Engineer: The binder covers an exposed strand edge and the neighbouring loops of the thiol:disulfide interchange protein DsbD from Pseudoxanthomonas. It is a minibinder of 81 residues.

Target: MMWHWKQAVAGLLLGALALATPALAQEEVDLDWQWRAEPVAGAPGEVELVATAPIRQGWIVYASGFDAGDFGPRPAKLVVEAGGEPLQPLRSEGAQSRSDRNFAGEYSYTYFAGQATFRQRVRLDAGARQVRGTLAGQSCREASGLCTLFNAPFAVVP

Starting binder: MKAVAKKNSDGKLFVKIEKEDGKVFSFFLKEKLEKTEPPIITLTEREDGSLKAEVTELDEDKKEKLKEELDEAIEEINSLR

The predicted pose of the binder on its target:
Amino acid sequence: MMWHWKQAVAGLLLGALALATPALAQEEVDLDWQWRAEPVAGAPGEVELVATAPIRQGWIVYASGFDAGDFGPRPAKLVVEAGGEPLQPLRSEGAQSRSDRNFAGEYSYTYFAGQATFRQRVRLDAGARQVRGTLAGQSCREASGLCTLFNAPFAVVP
Amino acid sequence: MKAVAKKNSDGKLFVKIEKEDGKVFSFFLKEKLEKTEPPIITLTEREDGSLKAEVTELDEDKKEKLKEELDEAIEEINSLR
């Protein structure tokens, strides 16, 4: 008859060292475009496409309809690829104006800070279930002068 | 990856990079180069999508400054994934 009931308790310093590798914060370069179609009063068969995106602090998005030459900022452009025909030039709502100088001379442009808003009037094709296309443009970080091009596909239910 | 470096008439290099994922970046380097200074810039996209740059065939003082500017821009691009 043998008695065996000794528990050896080793005092363990168990911090679970979860070695969290510090993830470097990475900034998304892509703009978060939101799309809608608004009816055009007095114009059945037309809609206005509306694109909005928040702009990160320290970045700008160049607006539309300016010409800053071959060496200046690129204006935004919208191409309708299916579902309708663009009417009127792409519009920029709430853009600011600026003039600057480069080695080719003085130029002027418009841009957004905080939020970009573009508007495109479209005549719908008969029976169209979507308007599809691409919004292309340029965004820059003002402090560094680093620029990126965006080429954002869209599909909007009218 | 596609990359272009062009020297403007003011002597500053313009760099444009199209990565394999289709993202496009551009920037100017501030170091002004003489018309006769033909830098060779080599840009490489690693498998993880990060960029790397090398500068050759330039005066040693300007090479160091140009490389520093280029590395700063490349680090900024690499932080934007």
């Amino acid at each position: 008859m043998m008695w065996h009931w000794k528990q050896a308790v080793a005092g363990l310093l168990l911090g679970a060292l979860a070695l969290a590798t510090p993830a470097l914060a990475q900034e998304e370069v892509d703009l978060d475009w939101q799309w809608r179609a608004e009816p055009v009063a007095g114009a059945p068969g037309e809609v206005e496409l509306v694109a909005t995106a928040p702009i990160r602090q320290g970045w700008i998005v160049y607006a539309s309809g300016f010409d800053a030459g071959d060496f200046g900022p690129r204006p935004a452009k919208l191409v309708v690829e299916a579902g309708g025909e663009p009417l009127q030039p792409l519009r920029s709502e709430g853009a600011q104006s600026r003039s600057d100088r480069n080695f080719a001379g003085e130029y002027s442009y418009t841009y957004f800070a905080g939020q970009a808003t573009f508007r495109q009037r479209v005549r719908l094709d008969a029976g169209a279930r979507q308007v599809r296309g691409t919004l292309a443009g340029q965004s820059c970080r003002e402090a560094s002068g680093l620029c990126t091009l965006f080429n954002a596909p869209f599909a909007v239910v009218p | 990856m596609k990359a272009v470096a062009k020297k403007n008439s003011d002597g500053k290099l313009f760099v444009k990079i199209e990565k394999e994922d289709g993202k496009v970046f551009s920037f100017f380097l501030k170091e002004k180069l003489e018309k006769t200074e033909p830098p060779i810039i080599t840009l490489t996209e690693r498998e993880d999508g990060s960029l790397k740059a090398e500068v050759t065939e330039l005066d040693e003082d300007k090479k160091e400054k140009l490389k520093e500017e280029l590395d700063e821009a490349i680090e900024e691009i690499n932080s934007l994934r």

Analyst: Its third strand pairs with the target strand around Cys147, while its helix rests against target Leu146 and Arg141. All structures and binding changes here are computed, not measured.

Engineer: Does the Ala73His mutant gain or lose affinity?

Analyst: It gains predicted affinity and becomes the parent sequence. Ala73, in the helix, has no steady contact, whereas histidine grazes target Ser144 and Leu146. The pose also shifts, so that light touch may be only part of the reason.

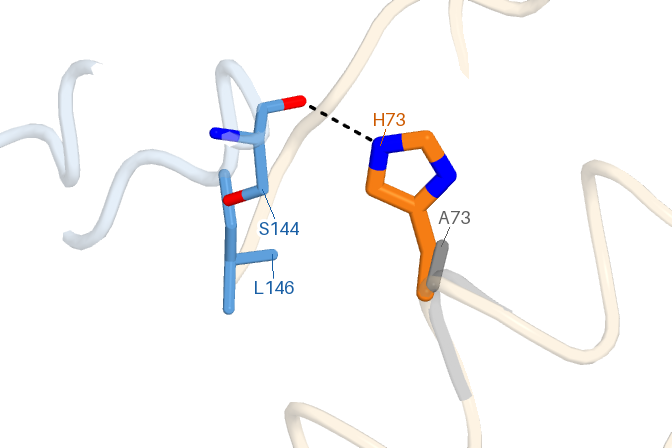
Ala73His near target Ser144 and Leu146, with the old side chain gray, the new one orange and target residues blue. Dashes in these pictures mark polar contacts in a single prediction; a bond that most other predictions lack is treated as absent in the text.

Engineer: Does Arg46Ser/Glu76Lys improve the fit?

Analyst: No, predicted binding is far worse, with no reliable pose. Arg46, in the fourth strand, has no steady contact, but helix residue Glu76 forms a salt bridge with target Arg141, hydrogen-bonds to Ser144 and touches Leu146. Placing lysine beside that arginine is the likelier cause.

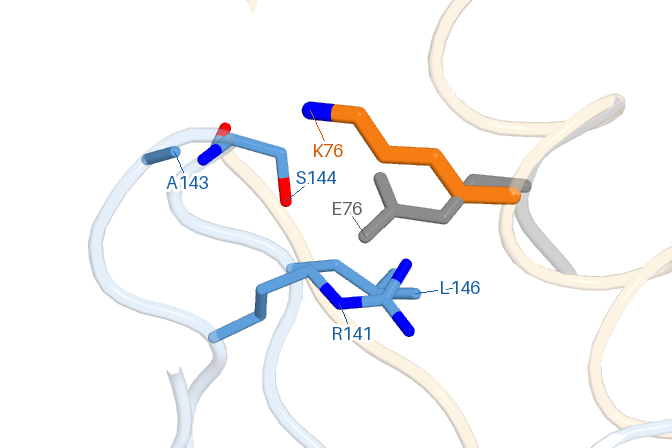
Glu76Lys with target Arg141, Ser144 and Leu146.

Engineer: Which way does Phe25Ile/Ser26Ile push binding?

Analyst: Sharply downward in the prediction, leaving the pose uncertain. In the pairing strand, Phe25 lies against target Leu146 and Thr148, and Ser26 makes a backbone hydrogen bond with Cys147. Losing the ring or crowding the pairing could each be responsible.

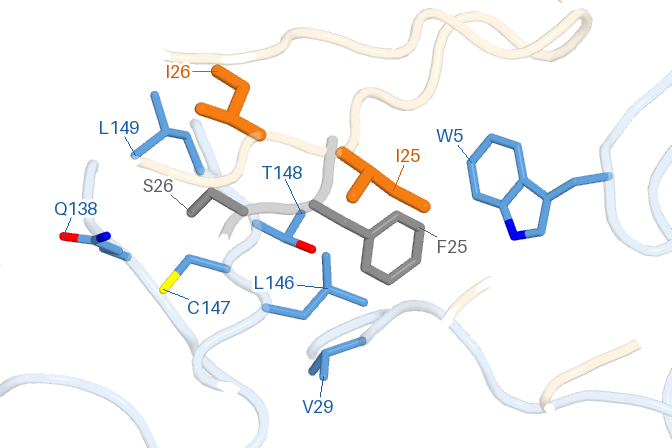
Phe25Ile/Ser26Ile with target Leu146, Cys147 and Thr148.

Engineer: Does Glu20Gln/Leu80Met weaken or strengthen the grip?

Analyst: Neither; the modelled grip is essentially unchanged, so the parent sequence stays. Loop position 20 has no steady contact either way. In the tail, Met80 keeps leucine's contacts with target Glu27, Val29 and Trp59 and adds Leu146. The pose shifts, bringing binder Phe25 against target Val29 but breaking hydrogen bonds to target Thr148 and Gln26, so gains and losses may cancel.

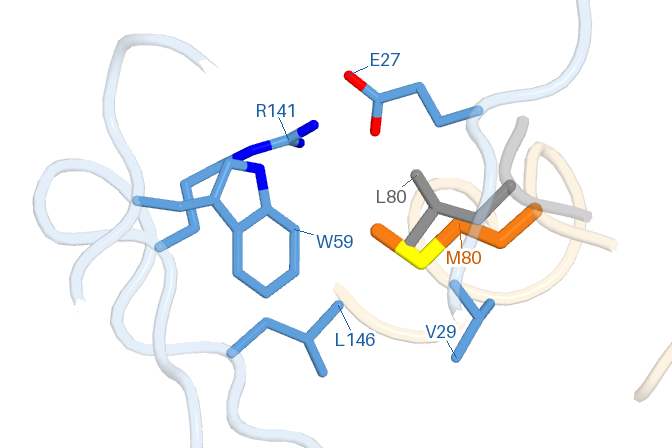
Leu80Met with target Glu27, Val29, Trp59 and Leu146.

Engineer: Is Met1Val/Phe27Leu stronger or weaker?

Analyst: Much weaker, by prediction, and no convincing complex emerges. Met1 has no steady contact, while Phe27, in the pairing strand, presses on target Leu146. Leucine may be too small to fill that space.

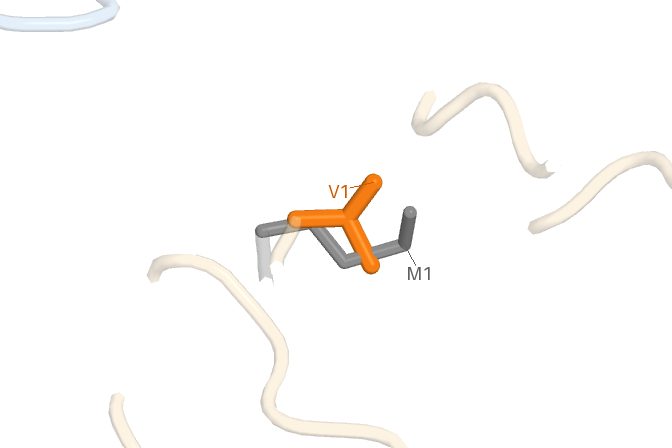
Met1Val, with no target residue close enough to draw.

Engineer: What would you anticipate from Phe27Leu/Arg81Gln?

Analyst: A steep predicted decline, again without a dependable pose. The terminal Arg81 touches target Gln26 and makes a backbone bond with Glu27. Two mutants sharing Phe27Leu now fare badly, which points toward the lost ring, though neither isolates it.

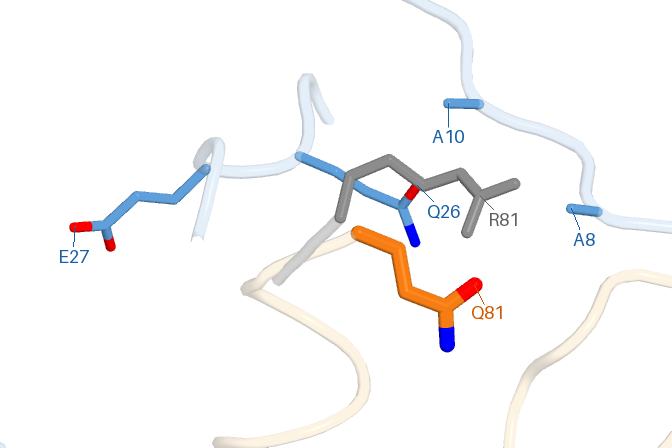
Arg81Gln with target Gln26 and Glu27.

Engineer: Does Phe25Leu/Glu47Pro gain or lose affinity?

Analyst: It is expected to lose a great deal, and its placement is unclear. Neither aliphatic replacement seems to reproduce the ring's fit against target Leu146 and Thr148. Still, Glu47 sits in a loop with no steady contact, where proline could strain the fold.

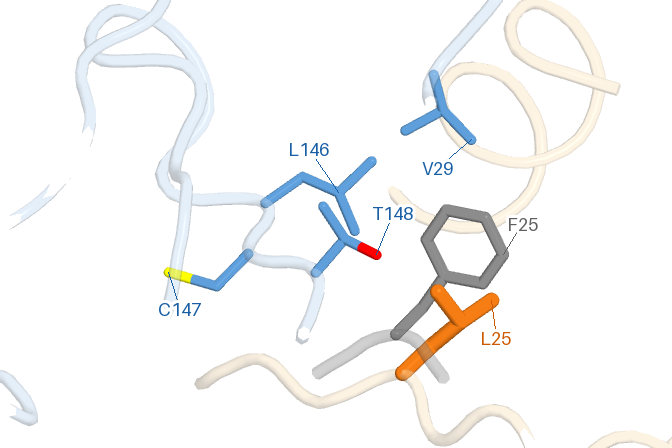
Phe25Leu with target Leu146 and Thr148.

Engineer: Does Lys16Glu/Lys35Pro improve complementarity?

Analyst: Yes, predicted binding improves, and both replacements carry forward. Lys16, in the second strand, only brushes target Leu149 and in the starting design lies near the like-charged Arg74. Glu16 forms a salt bridge with that arginine, plausibly turning repulsion into attraction. Loop position 35 makes no steady contact, though proline might help by stiffening it.

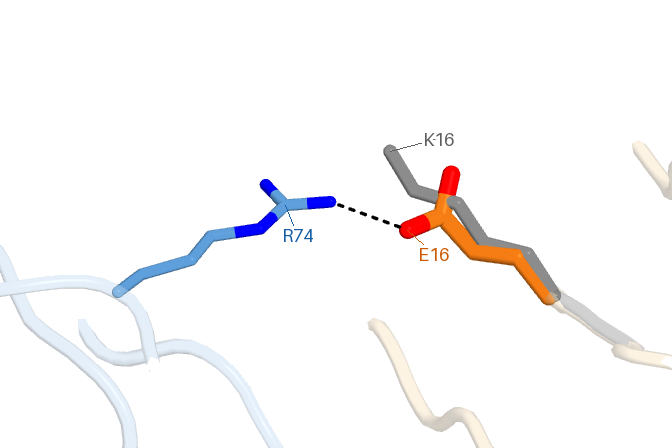
Lys16Glu with target Arg74.

Engineer: In which direction does Ser26Glu move binding?

Analyst: Far downward in the model, with no trustworthy pose. Serine's backbone bonds to target Cys147, which glutamate could also do in principle, so the contacts leave this unexplained.

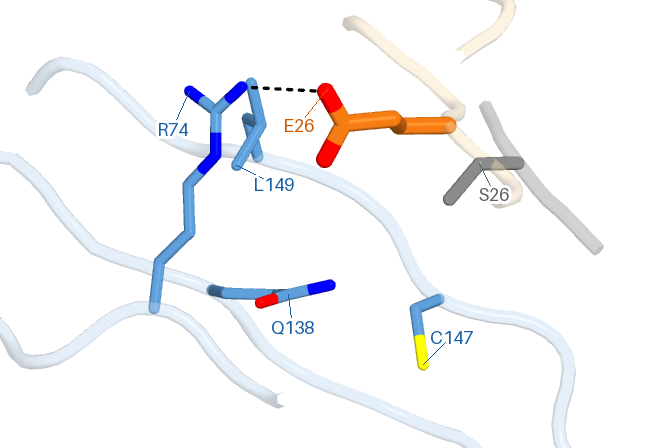
Ser26Glu with target Arg74, Gln138, Cys147 and Leu149.

Engineer: Does Ala3Phe/Leu43Tyr tighten or loosen the grip?

Analyst: It loosens the predicted grip greatly. These positions, in the first and fourth strands, have no steady target contact before or after. The pose shifts and binder Asp10 leaves target Phe103, perhaps because the added bulk disturbs the binder's own packing.

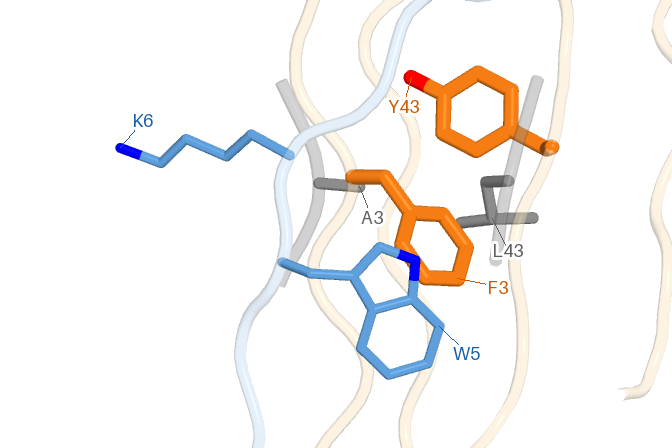
Ala3Phe/Leu43Tyr with target Trp5 and Lys6.

Engineer: Stronger or weaker for Lys23Arg?

Analyst: Weaker, as computed. At the start of the pairing strand, both side chains touch target Val29 and form a salt bridge with Asp30. The contacts don't explain the preference for lysine.

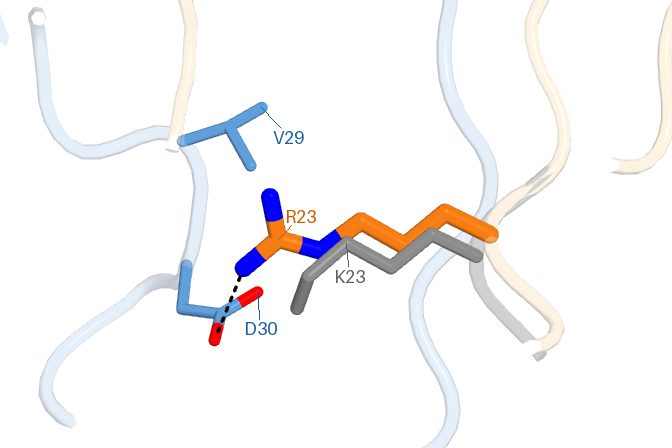
Lys23Arg with target Val29 and Asp30.

Engineer: What do you expect from Met1Leu/Arg46Lys?

Analyst: A large predicted decline. Neither position holds a steady target contact in either sequence. The pose shifts, but no particular interaction accounts for the loss.

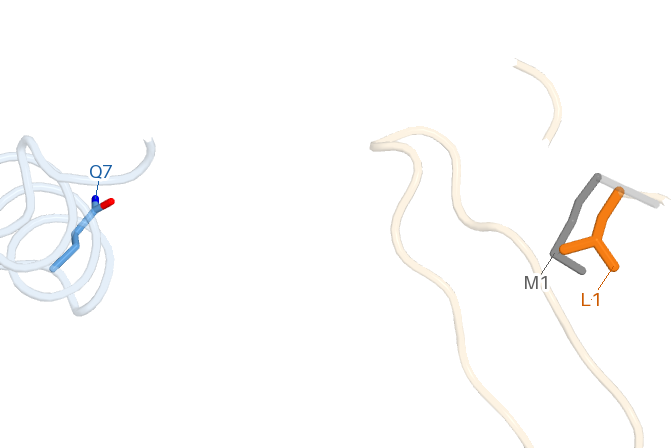
Met1Leu with target Gln7.

Engineer: Does affinity rise or fall with Asn8Leu/Ser26Glu?

Analyst: Predicted affinity rises, making this the parent sequence. In the first strand, Asn8 touches target Phe103, while Leu8 reaches both Phe103 and Phe71. Binder Lys6, Phe14 and Phe28 also settle against Phe71. Glu26 keeps the backbone bond to target Cys147 and adds a salt bridge with Arg74, a hydrogen bond to Gln138 and packing on Leu149. Since Ser26Glu alone fares badly, leucine probably secures an arrangement in which the glutamate is useful.

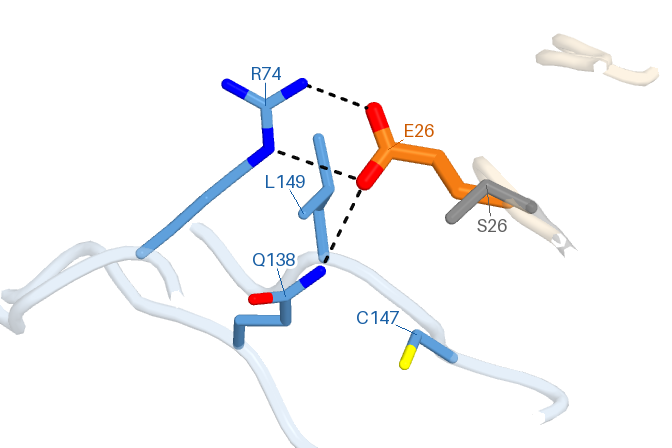
Ser26Glu with target Arg74, Gln138, Cys147 and Leu149.

Engineer: Does Lys6Ile/Leu43Phe make a better match?

Analyst: Yes, modelled binding improves, and both replacements are kept. Ile6, in the first strand, meets target Phe71 as lysine does, but an uncharged, hydrophobic side chain may suit the ring better. Position 43 still has no steady contact, and its share of the gain is unknown.

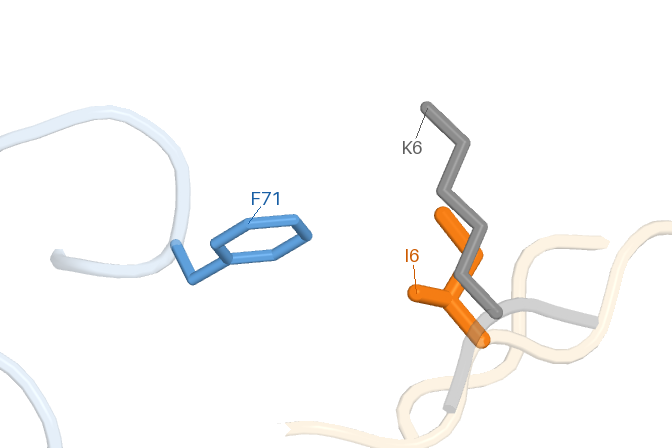
Lys6Ile with target Phe71.

Engineer: Where does Asn78His/Leu80Asn take binding?

Analyst: Steeply downward in the prediction, with no settled pose. Asn78, near the helix end, has a hydrogen bond involving backbone with target Gln26, and Leu80 nestles against Glu27 and Trp59. Methionine at 80 is tolerated in an earlier mutant, so a polar group beside the tryptophan is a reasonable suspect, although His78 may contribute.

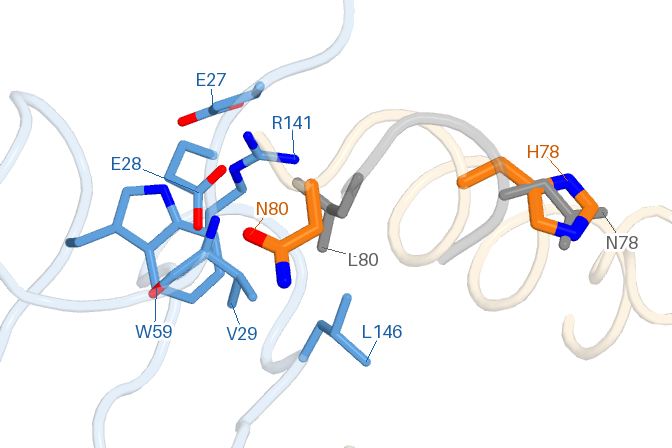
Asn78His/Leu80Asn with target Glu27, Val29 and Trp59.

Engineer: Does Leu8Phe/Val24Phe strengthen or weaken the hold?

Analyst: It is predicted to weaken it greatly. In the pairing strand, Phe24 keeps valine's hydrogen bonds to target Thr148 and Leu149 and its packing on Leu149. Phe8, however, loses both target Phe71 and Phe103. Binder Ile6 and Asp10 come away from those rings too, and binder Glu26 stops touching Leu149. This suggests that position 8 cannot fit the larger ring, though either replacement could be involved.

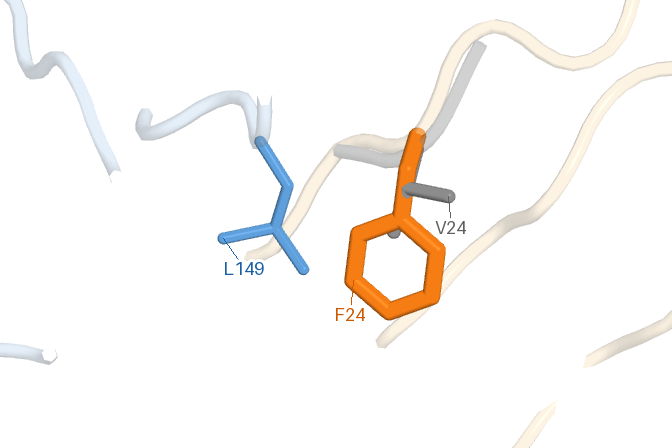
Val24Phe with target Leu149.

Engineer: Which design comes out best overall?

Analyst: The one carrying Lys6Ile/Asn8Leu/Lys16Glu/Ser26Glu/Lys35Pro/Leu43Phe/Ala73His. It is predicted to bind far better than the start, with a confidently modelled interface.

Final binder: MKAVAIKLSDGKLFVEIEKEDGKVFEFFLKEKLEPTEPPIITFTEREDGSLKAEVTELDEDKKEKLKEELDEHIEEINSLR

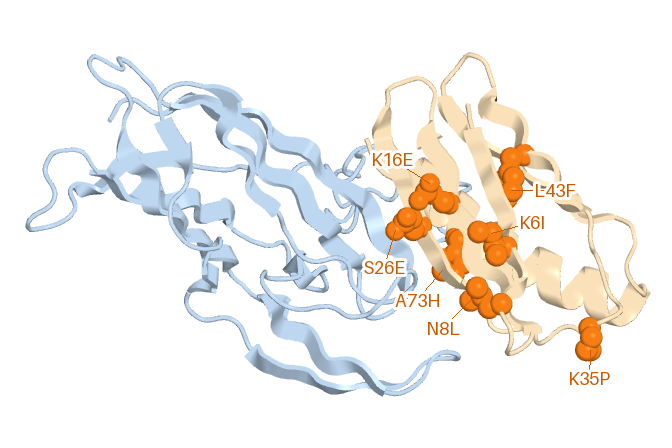
The final complex, with the target pale blue, the binder pale orange and side chains that differ from the start as orange spheres.

Engineer: What does this target want from a binder?

Analyst: The predictions favor a strand that pairs through binder positions 24 and 26 with target Cys147 to Leu149, with phenylalanines at 25 and 27 covering Leu146. Target Phe71 and Phe103 suit a hydrophobic patch built from binder Ile6, Leu8, Phe14 and Phe28.

They also favor opposite charges across the interface: binder Glu16 toward target Arg74, Glu76 toward Arg141, and Lys23 toward Asp30. Binder Glu26 can join the Arg74 pairing, but is favored only alongside Leu8. Histidine suits position 73, and the tail appears to need a hydrophobic residue at 80 against target Trp59.

The predictions argue against Ser26Glu alone and Lys23Arg. Less certainly, because these replacements come in pairs, avoid shrinking the rings at 25 and 27, a positive charge at 76, a polar residue at 80 and a bulky ring at 8. Even positions with no steady target contact are not safe to change freely.